# A minibinder interface on a bacterial oxidoreductase

The target was a bacterial protein containing an FAD-dependent oxidoreductase domain; the sequence used may represent only one domain of the protein.

Target sequence: MNTAFDAVIIGGGILGIATAYELARAGMKKVCVLERHYLASGSTGRCGGGFRQQWSTEANTLLAMDSVKRLEGLEEELGYHTEFFQGGYLILAHTPEEEQQFAKNVEMQRRLGLDVNIVDADEALKIVPFLNKEMIRKATWCPKDGHINPFLLTQGYANAARRLGVQIHLWTNVVGIMKKSDTFFVMTEAGNTYQTPLLFNCAGGFSRSIGAMLNVEIPVDPYRHEILVTEPVERLWNPMVISFSVGLYARQEMSGGVVMGMGDPNEPVGTFVGSSMHFMYEMAQRFTRLFPKLDKLRIVRQWAGLYEMTADAQPILGPVDEVDNFIQASGFSGHGLMLAPAVSQILADMVINKKKSEVVDSLNVKRLYNLKNVNKEKSVV

Starting binder, 63 residues: MVKEKFEIDLSKFGTEEGFDELDKEYEEYQKEYRKEKGISEEDFLEVRVDVGTNFLANLEKKK

Predicted structure:
């Protein structure tokens, strides 16, 4: 069967699905998403579900602010419950160095219009009870940050995209790509070939492999990121709590379980997603330090996903010089879920309405081929 | 037949050797669970456990 489309999107995580939705919403007729497994089976489905506007680079902060504004109306637009919850983000400063850096971040964030404040330890405990007050020098507080269910958000986008005529082909593994004249031929493991003049690489941890099929270097490296959850307990606090120097984020999900995770700078490059006893041990140690009165919570589930990291911890967006109409959206370095609402709109606008975007230009892959001039995102967990 | 929950032997906490043995057992349990349930090594697996944070936090002794 001939399968020709106006656009083909490789990857059924949040970036791919949201982009397909925005393309269709902007009037594109024949859009297809190719997903190797099931929706949100990669990094999207394995993330902590947080969204925050408190970043250390202007580009990430602006994108995140636009995304949160988008999310605030998205349940109604999609007609789907996503568990969107603006319980806030409290980011702890434990050292003088963190205090100084966070003050610089807040100054930039406030200049961009973000409702964010620096609070002392007493105020931090009013926001999140049971914190170890002696560890806290200051904290930053953004009440409109929060969390969302990654599966529900992706499904909500997918449902809306399907209503607009988007085809979503699950269990469809791309094994080869060639371009002849103005047409991409996307070959699948099952022997089907998809034709399109416009191809999006939203393949997450496999984005490097997809780029290589067209001889394009996409410098994204996968790292395991683990998460666990406790049994449900009574509502104790609403915000996400982040400590970069302790290496922990923790939030209480709507059902009452405490979700926590960390980044590990010693994690090797790879696609291994097994859960480790060391992670469980480290989380218990770090959580108990930060919440000494909550030392009897029972850990009941653990899982892992991948962060797709770039050298500057910022996304790769937009076209590549080597191949016309081959558009990247990858390397989100642990914050793809929260940026997808804004990024998908920007990319759809760029390709359908020919709209220039300074953000997309600044996040082009070319910046990663010579790294001496990039600004690194410092607020990554 | 693999259990639906990994059983953590708390008697192995308190030494590095016992903890390393637990870590190996945890990894092998996950491999056997995936094999029995038909879950690929790269696919999502939510591992079920049951352990108190205070028990894990008491493993501060180092040699």
């Amino acid at each position: 069967m001939n399968t020709a489309f106006d656009a083909v999107i490789i990857g059924g995580g949040i970036l791919g699905i949201a982009t397909a939705y925005e393309l269709a919403r902007a009037g594109m007729k024949k859009v297809c998403v190719l997903e190797r497994h099931y929706l949100a089976s990669g990094s999207t489905g394995r993330c902590g579900g947080g969204f925050r506007q408190q970043w250390s680079t202007e580009a990430n902060t602006l994108l995140a602010m636009d995304s949160v504004k988008r999310l605030e109306g998205l349940e109604e637009e999609l007609g789907y419950h996503t568990e969107f919850f603006q319980g806030g983000y409290l980011i702890l400063a434990h050292t003088p160095e963190e205090e100084q850096q966070f003050a610089k971040n807040v100054e930039m964030q406030r200049r961009l219009g973000l409702d964010v404040n620096i609070v002392d330890a007493d105020e931090a405990l009013k926001i999140v009870p049971f914190l170890n007050k002696e560890m806290i020098r200051k904290a930053t507080w953004c009440p409109k940050d929060g969390h969302i269910n990654p599966f529900l958000l992706t499904q909500g986008y997918a449902n809306a995209a399907r209503r607009l005529g988007v085809q979503i082909h699950l269990w469809t593994n791309v094994v080869g790509i060639m371009k002849k004249s103005d047409t991409f031929f996307v070959m699948t493991e099952a022997g089907n070939t998809y034709q399109t003049p416009l191809l999006f690489n939203c393949a997450g941890g496999f984005s490097r492999s997809i780029g290589a099929m067209l001889n394009v270097e996409i410098p994204v490296d996968p790292y395991r990121h683990e998460i666990l959850v406790t049994e449900p307990v009574e509502r104790l606090w609403n915000p996400m709590v982040i400590s970069f120097s302790v290496g922990l984020y923790a939030r209480q999900e709507m059902s009452g379980g405490v979700v926590m995770g960390m980044g590990d700078p010693n994690e090797p490059v790879g696609t291994f997603v097994g859960s480790s006893m060391h992670f469980m041990y480290e989380m218990a140690q770090r959580f108990t330090r930060l919440f000494p009165k909550l030392d009897k919570l029972r850990i009941v589930r653990q899982w892992a996903g991948l962060y797709e990291m770039t050298a500057d911890a910022q996304p790769i967006l937009g076209p590549v010089d080597e191949v016309d109409n081959f558009i990247q959206a990858s390397g989100f370095s642990g914050h793809g879920l929260m940026l997808a609402p804004a990024v998908s709109q920007i990319l759809a606008d760029m390709v359908i309405n020919k709209k220039k975007s300074e953000v997309v230009d600044s996040l082009n892959v070319k910046r990663l081929y010579n790294l001496k001039n990039v600004n690194k995102e410092k607020s990554v967990v | 037949m693999v259990k639906e929950k990994f059983e953590i032997d708390l008697s192995k906490f308190g030494t590095e050797e016992g903890f390393d043995e637990l870590d190996k057992e945890y990894e092998e349990y996950q491999k056997e669970y995936r094999k029995e349930k038909g879950i690929s090594e790269e696919d999502f697996l939510e591992v079920r456990v049951d352990v108190g944070t205070n028990f894990l936090a008491n493993l501060e002794k180092k040699k």

The site on the target comprised a helix bearing Met277, Met280 and Tyr281, a loop and strand running from Asp295 to Trp303, and a basic flank formed by Arg36 and Arg46. The binder laid its first helix against Met277, paired an extended loop with the target strand, and placed its second helix near Leu297 and Ala284.

The structures and binding effects described here, however plausible, were computed rather than measured. Each mutant was made from, and compared with, the best design so far, called the incumbent. All mutations were in the binder.

## The loop beside target Trp303

The first mutant combined Phe44 to Tyr with Glu60 to Lys and was predicted to bind far worse. Phe44 had rested against target Arg46 and Trp303, whereas tyrosine only grazed Arg46, and binder Ile8, Tyr26 and Glu46 each lost some packing. Position 60 made no lasting contact in either form. The added hydroxyl may have unseated the ring, although the two mutations were not tested separately.

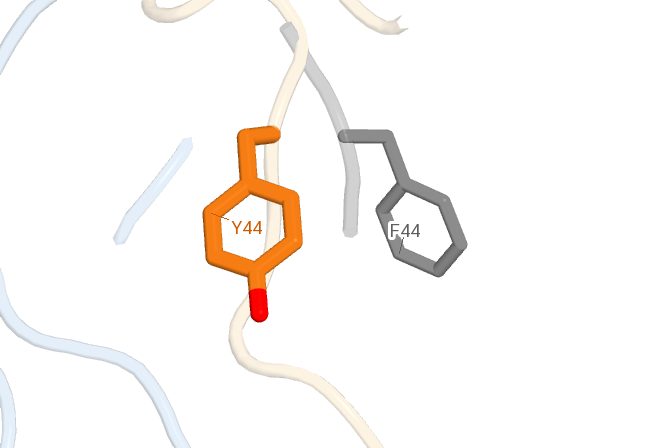
Phe44 to Tyr, with the old binder laid onto the new pose, the old side chain gray and the new one orange; target residues, blue in other close-ups, are too distant to be drawn. Only one of the repeated predictions is pictured each time, with dashes for its possible hydrogen bonds; only those that persist from model to model count as bonds in the text.

Glu46 to Lys was computed to be strongly unfavorable. The glutamate had lain against target Arg301 and Trp303 and formed a salt bridge with the arginine. The mutant could not be placed reliably on the target, but reversing the charge probably turned attraction into repulsion.

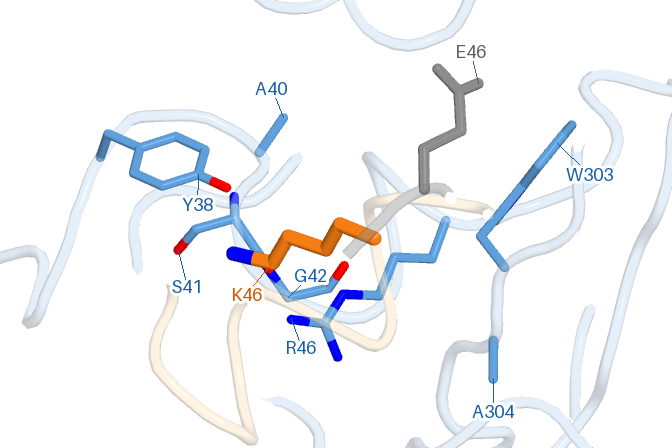
Glu46 to Lys, laid onto the earlier pose, with target residues including Tyr38, Arg46 and Trp303.

Phe44 to Ala together with Val47 to Ile gave a much poorer predicted binder, with no dependable binding geometry. Alanine removed the ring that had met target Arg46 and Trp303, while isoleucine enlarged a residue whose backbone had hydrogen-bonded to that of target Gln302. Either change could have contributed.

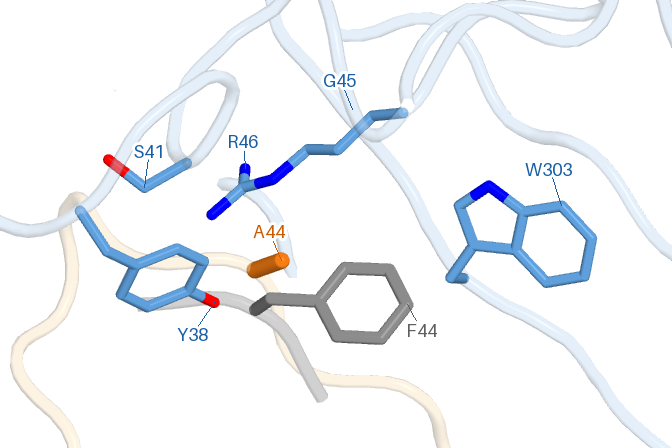
Phe44 to Ala, with target Tyr38, Ser41, Gly45, Arg46 and Trp303.

## The strand pairing and its flanks

The predicted effect of Arg34 to Asn with Val49 to Ile was strongly negative. Arg34 had only brushed target Val273. Val49, in contrast, had nestled among target Met280, Ile299 and Val300, pairing its backbone with that of Val300. An extra methylene might have crowded this position, but the mutant's placement was uncertain and the cause remained open.

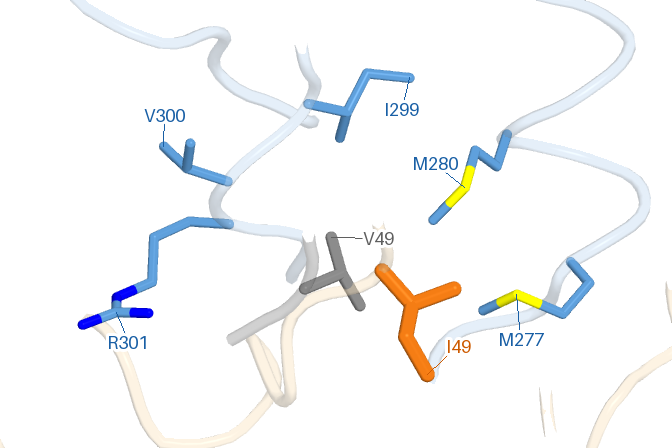
Val49 to Ile, with target Met277, Met280, Ile299, Val300 and Arg301.

Leu45 to Met plus Val51 to Gln was predicted to be very harmful. Local contacts explained little: residue 45 still skimmed target Gln302 and Trp303, and residue 51 kept its backbone hydrogen bond to target Ile299. Farther away, binder Phe19 lost contact with target Met277, while Tyr26 lost both its packing against Met280 and its hydrogen bond to Gln302. This suggested that the first helix had shifted.

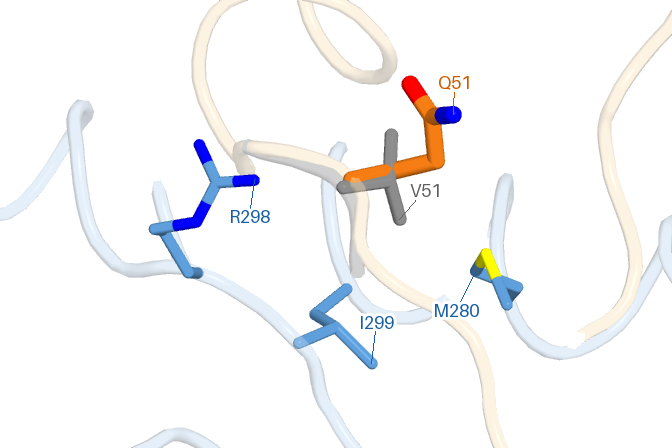
Val51 to Gln, with target Met280, Arg298 and Ile299.

With Asp50 to Tyr, the design was predicted to bind much worse. Aspartate had formed a salt bridge with target Arg298; tyrosine instead leaned on that arginine and hydrogen-bonded to it. The salt bridge from binder Asp43 to target Arg46 also disappeared, as did the packing of binder Tyr26 against Gln302. A neutral ring was apparently a poor substitute for a complementary charge.

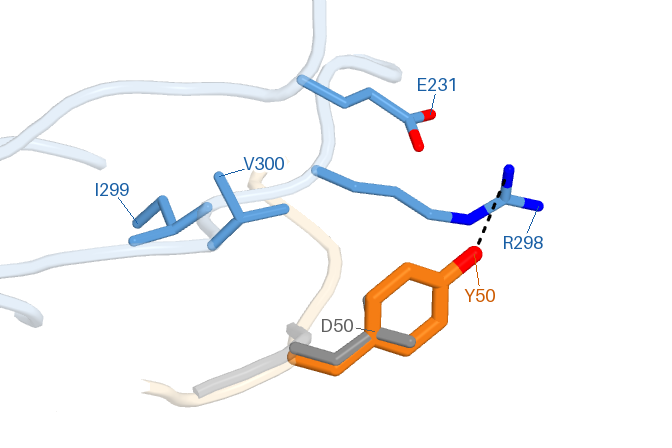
Asp50 to Tyr, with target Glu231, Arg298, Ile299 and Val300.

Pairing Phe44 to Ala with Leu59 to Phe was computed to be highly unfavorable. Phe59 retained contact with target Tyr281 and added packing and a backbone hydrogen bond to Gln285. Ala44 still reached target Arg46 but no longer met Trp303, and binder Asp43 lost its salt bridge. Loss of the phenylalanine's fit against Trp303 was a plausible explanation for all three mutants at position 44, though each carried a second mutation.

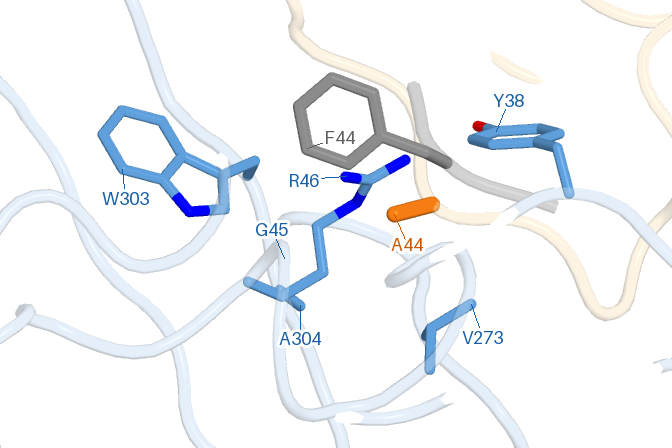
Phe44 to Ala, with target residues including Tyr38, Arg46, Val273 and Trp303.

Val47 to Ser and Val49 to Met together produced a far poorer predicted binder. The valines had paired through their backbones with target Gln302 and Val300, respectively, and the mutant had no well-defined position on the target. Because β-branched residues favor extended conformations, replacing both may have undermined the pairing, even though the bonds themselves involved no side chains.

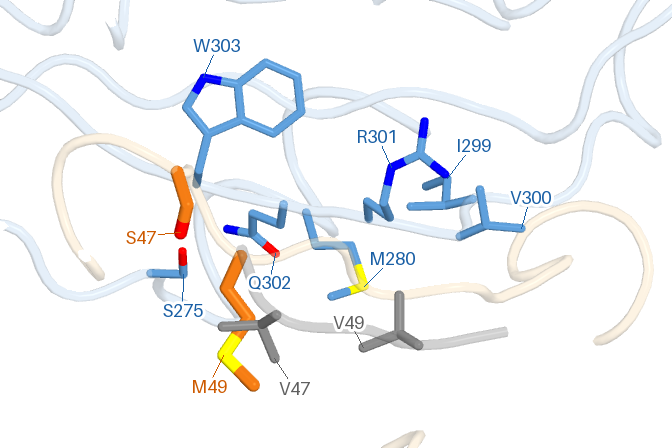
Val47 to Ser and Val49 to Met, laid onto the earlier pose, with target Ser275, Met280 and Ile299 through Trp303.

Gly52 to Ala had a large negative predicted effect. Glycine had made only glancing contact with target Leu297 and Arg298. Alanine made no persistent contact, and neighboring binder Thr53 lost its packing against Leu297. These small differences hardly accounted for the outcome. Glycine can adopt backbone angles that strain other residues, and the entry into the second helix may have required them.

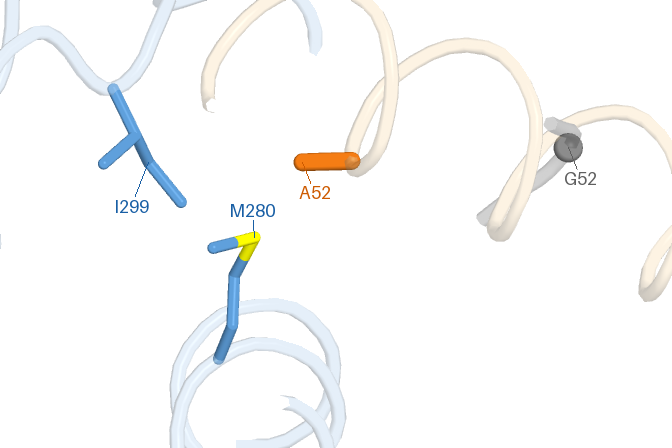
Gly52 to Ala, with the old binder laid onto the new pose and target Met280 and Ile299 shown.

Val49 to Phe was predicted to be severely harmful. The ring preserved contact with target Met280 and Val300 and reached Met277, Arg301 and Gln302, but gave up Ile299. Meanwhile, binder Tyr26 lost its interactions with Met280 and Gln302 and gained a hydrogen bond to target Ser275. The larger side chain seemed to have won its contacts by displacing another part of the binder.

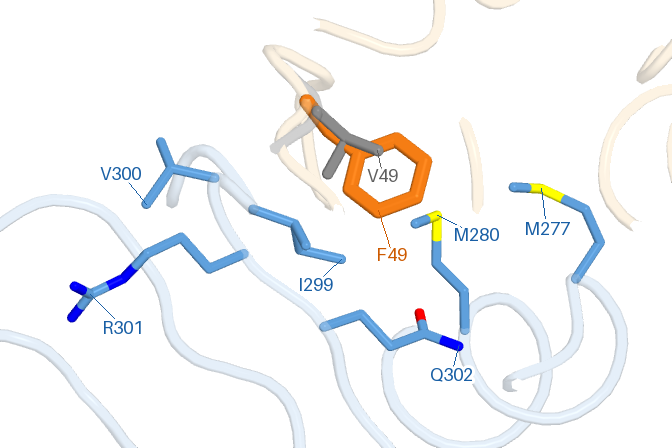
Val49 to Phe, with target Met277, Met280 and Ile299 through Gln302.

The mutant carrying Val49 to Glu and Phe55 to Tyr was predicted to bind far worse, and its modelled complex was unreliable. Phe55 had made no sustained target contact, although it could have supported the binder's fold. The likelier difficulty was a carboxylate in the nonpolar space beside target Met280 and Ile299, where shedding water would be costly.

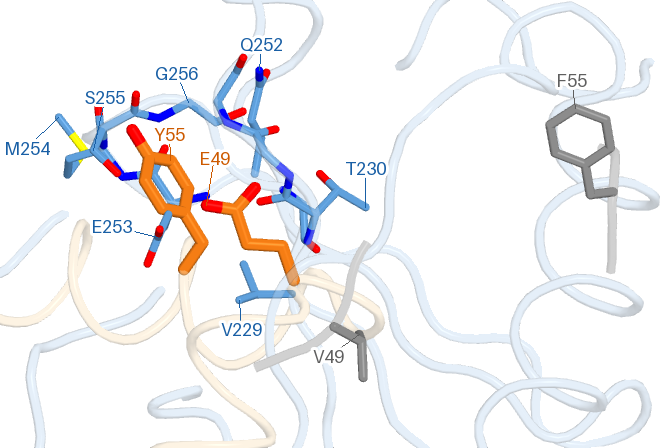
Val49 to Glu and Phe55 to Tyr, laid onto the earlier pose, with target residues including Glu231, Gln252, Glu253 and Met254.

## The first helix and the binder's loops

Tyr26 to Gln was computed to be very unfavorable. Tyrosine had spanned target Ser275, Ser276, Met277, Met280 and Gln302, hydrogen-bonding to the last and thus linking the helical and strand portions of the site. No trustworthy arrangement emerged for the mutant. Glutamine could offer hydrogen bonds, but presumably could not replace the broad aromatic surface. The starting design remained the incumbent.

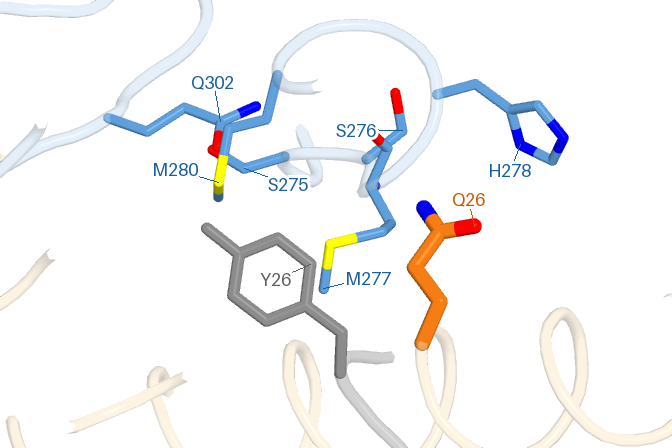
Tyr26 to Gln, laid onto the earlier pose, with target Ser275 through His278, Met280 and Gln302.

Phe13 to Val together with Glu42 to Asp gave a better predicted binder. Neither residue at position 13 engaged the target steadily. Asp42, like the glutamate, formed a salt bridge with target Arg36 and a hydrogen bond from its backbone to Arg46. A shorter acid might sacrifice less flexibility on pairing, but the unchanged contacts did not explain the gain, and neither mutation could be credited alone. Both were carried forward in the new incumbent.

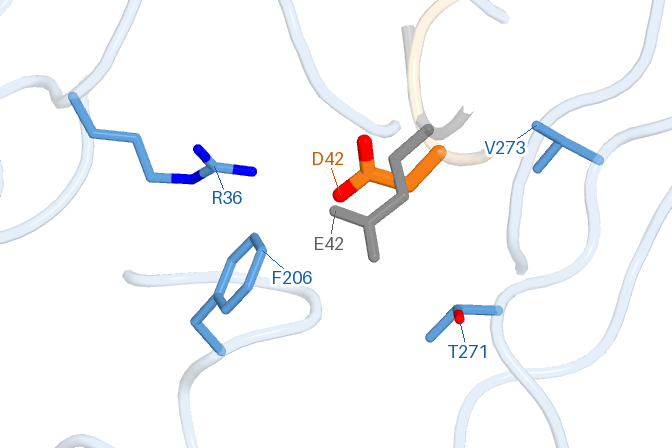
Glu42 to Asp, with target Arg36, Phe206, Thr271 and Val273.

The predicted effect of Glu41 to Arg was roughly neutral. A marginal contact with target Val273 gave way to packing against Phe272. Unlike binder Glu46, this glutamate had no salt bridge to the target, which may explain why charge reversal was tolerated. The mutation was not retained.

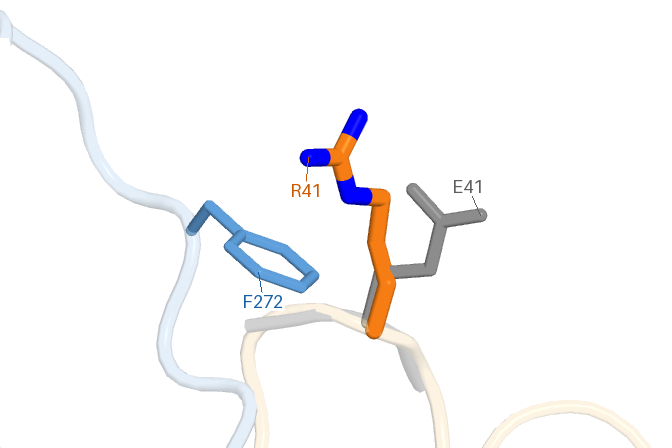
Glu41 to Arg, with target Phe272.

Leu22 to Val was predicted to be helpful. The smaller side chain still touched target Met277, while binder Ile8 moved from Met280 to Met277. Binder Val51 gained packing against target Ile299, and Lys61 against Tyr281. Trimming this helical residue may have let the surrounding parts settle more closely. This mutant became the incumbent.

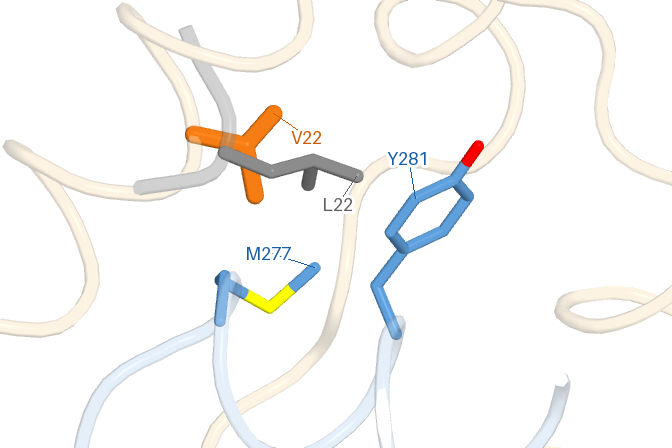
Leu22 to Val, with target Met277 and Tyr281.

Combining Arg34 to Ser with Val49 to Ile yielded a much poorer predicted binder. Ile49 preserved the valine's contacts with target Met280, Ile299 and Val300, and Ser34 lost only a faint contact with Val273, so the interface offered no clear explanation. Both Ile49 mutants had also lost Arg34, leaving crowding at position 49 indistinguishable from a possible structural role for the arginine. Neither mutation was kept.

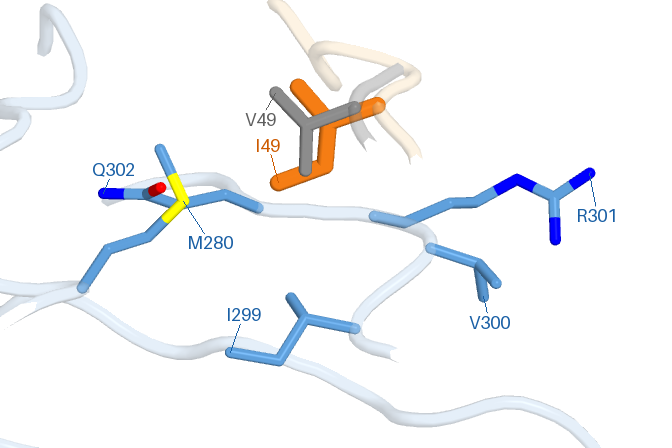
Val49 to Ile, with target Met280 and Ile299 through Gln302.

## The whole interface

The best design overall carried Phe13 to Val, Leu22 to Val and Glu42 to Asp. It was predicted to bind better than the starting design, and its interface was modelled with confidence.

Final binder: MVKEKFEIDLSKVGTEEGFDEVDKEYEEYQKEYRKEKGISEDDFLEVRVDVGTNFLANLEKKK

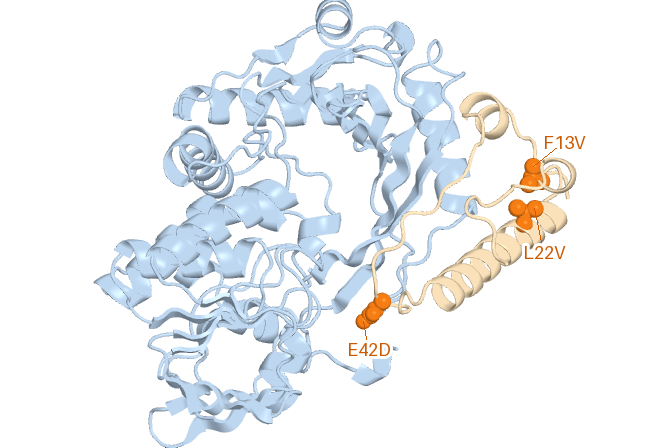
The final complex, with the target pale blue, the binder pale orange and the side chains that differ from the start as orange spheres.

The predictions favored a closely fitted hydrophobic center around target Met277 and Met280, with tyrosine at binder position 26, valine at 49, and valine rather than leucine at 22. Along the target strand they favored an extended backbone with valines at 47, 49 and 51, followed by Gly52. Phe44 suited target Arg46 and Trp303, although the evidence for positions 44, 47 and 51 came only from double mutants. Acidic binder residues at 42, 46 and 50 complemented target Arg36, Arg301 and Arg298, respectively.

The changes to avoid, on these predictions, were added bulk at position 49, removal of the ring at 26, replacement of Gly52, and loss of negative charge at 46 or 50. New contacts were of little value when they came at the expense of this arrangement.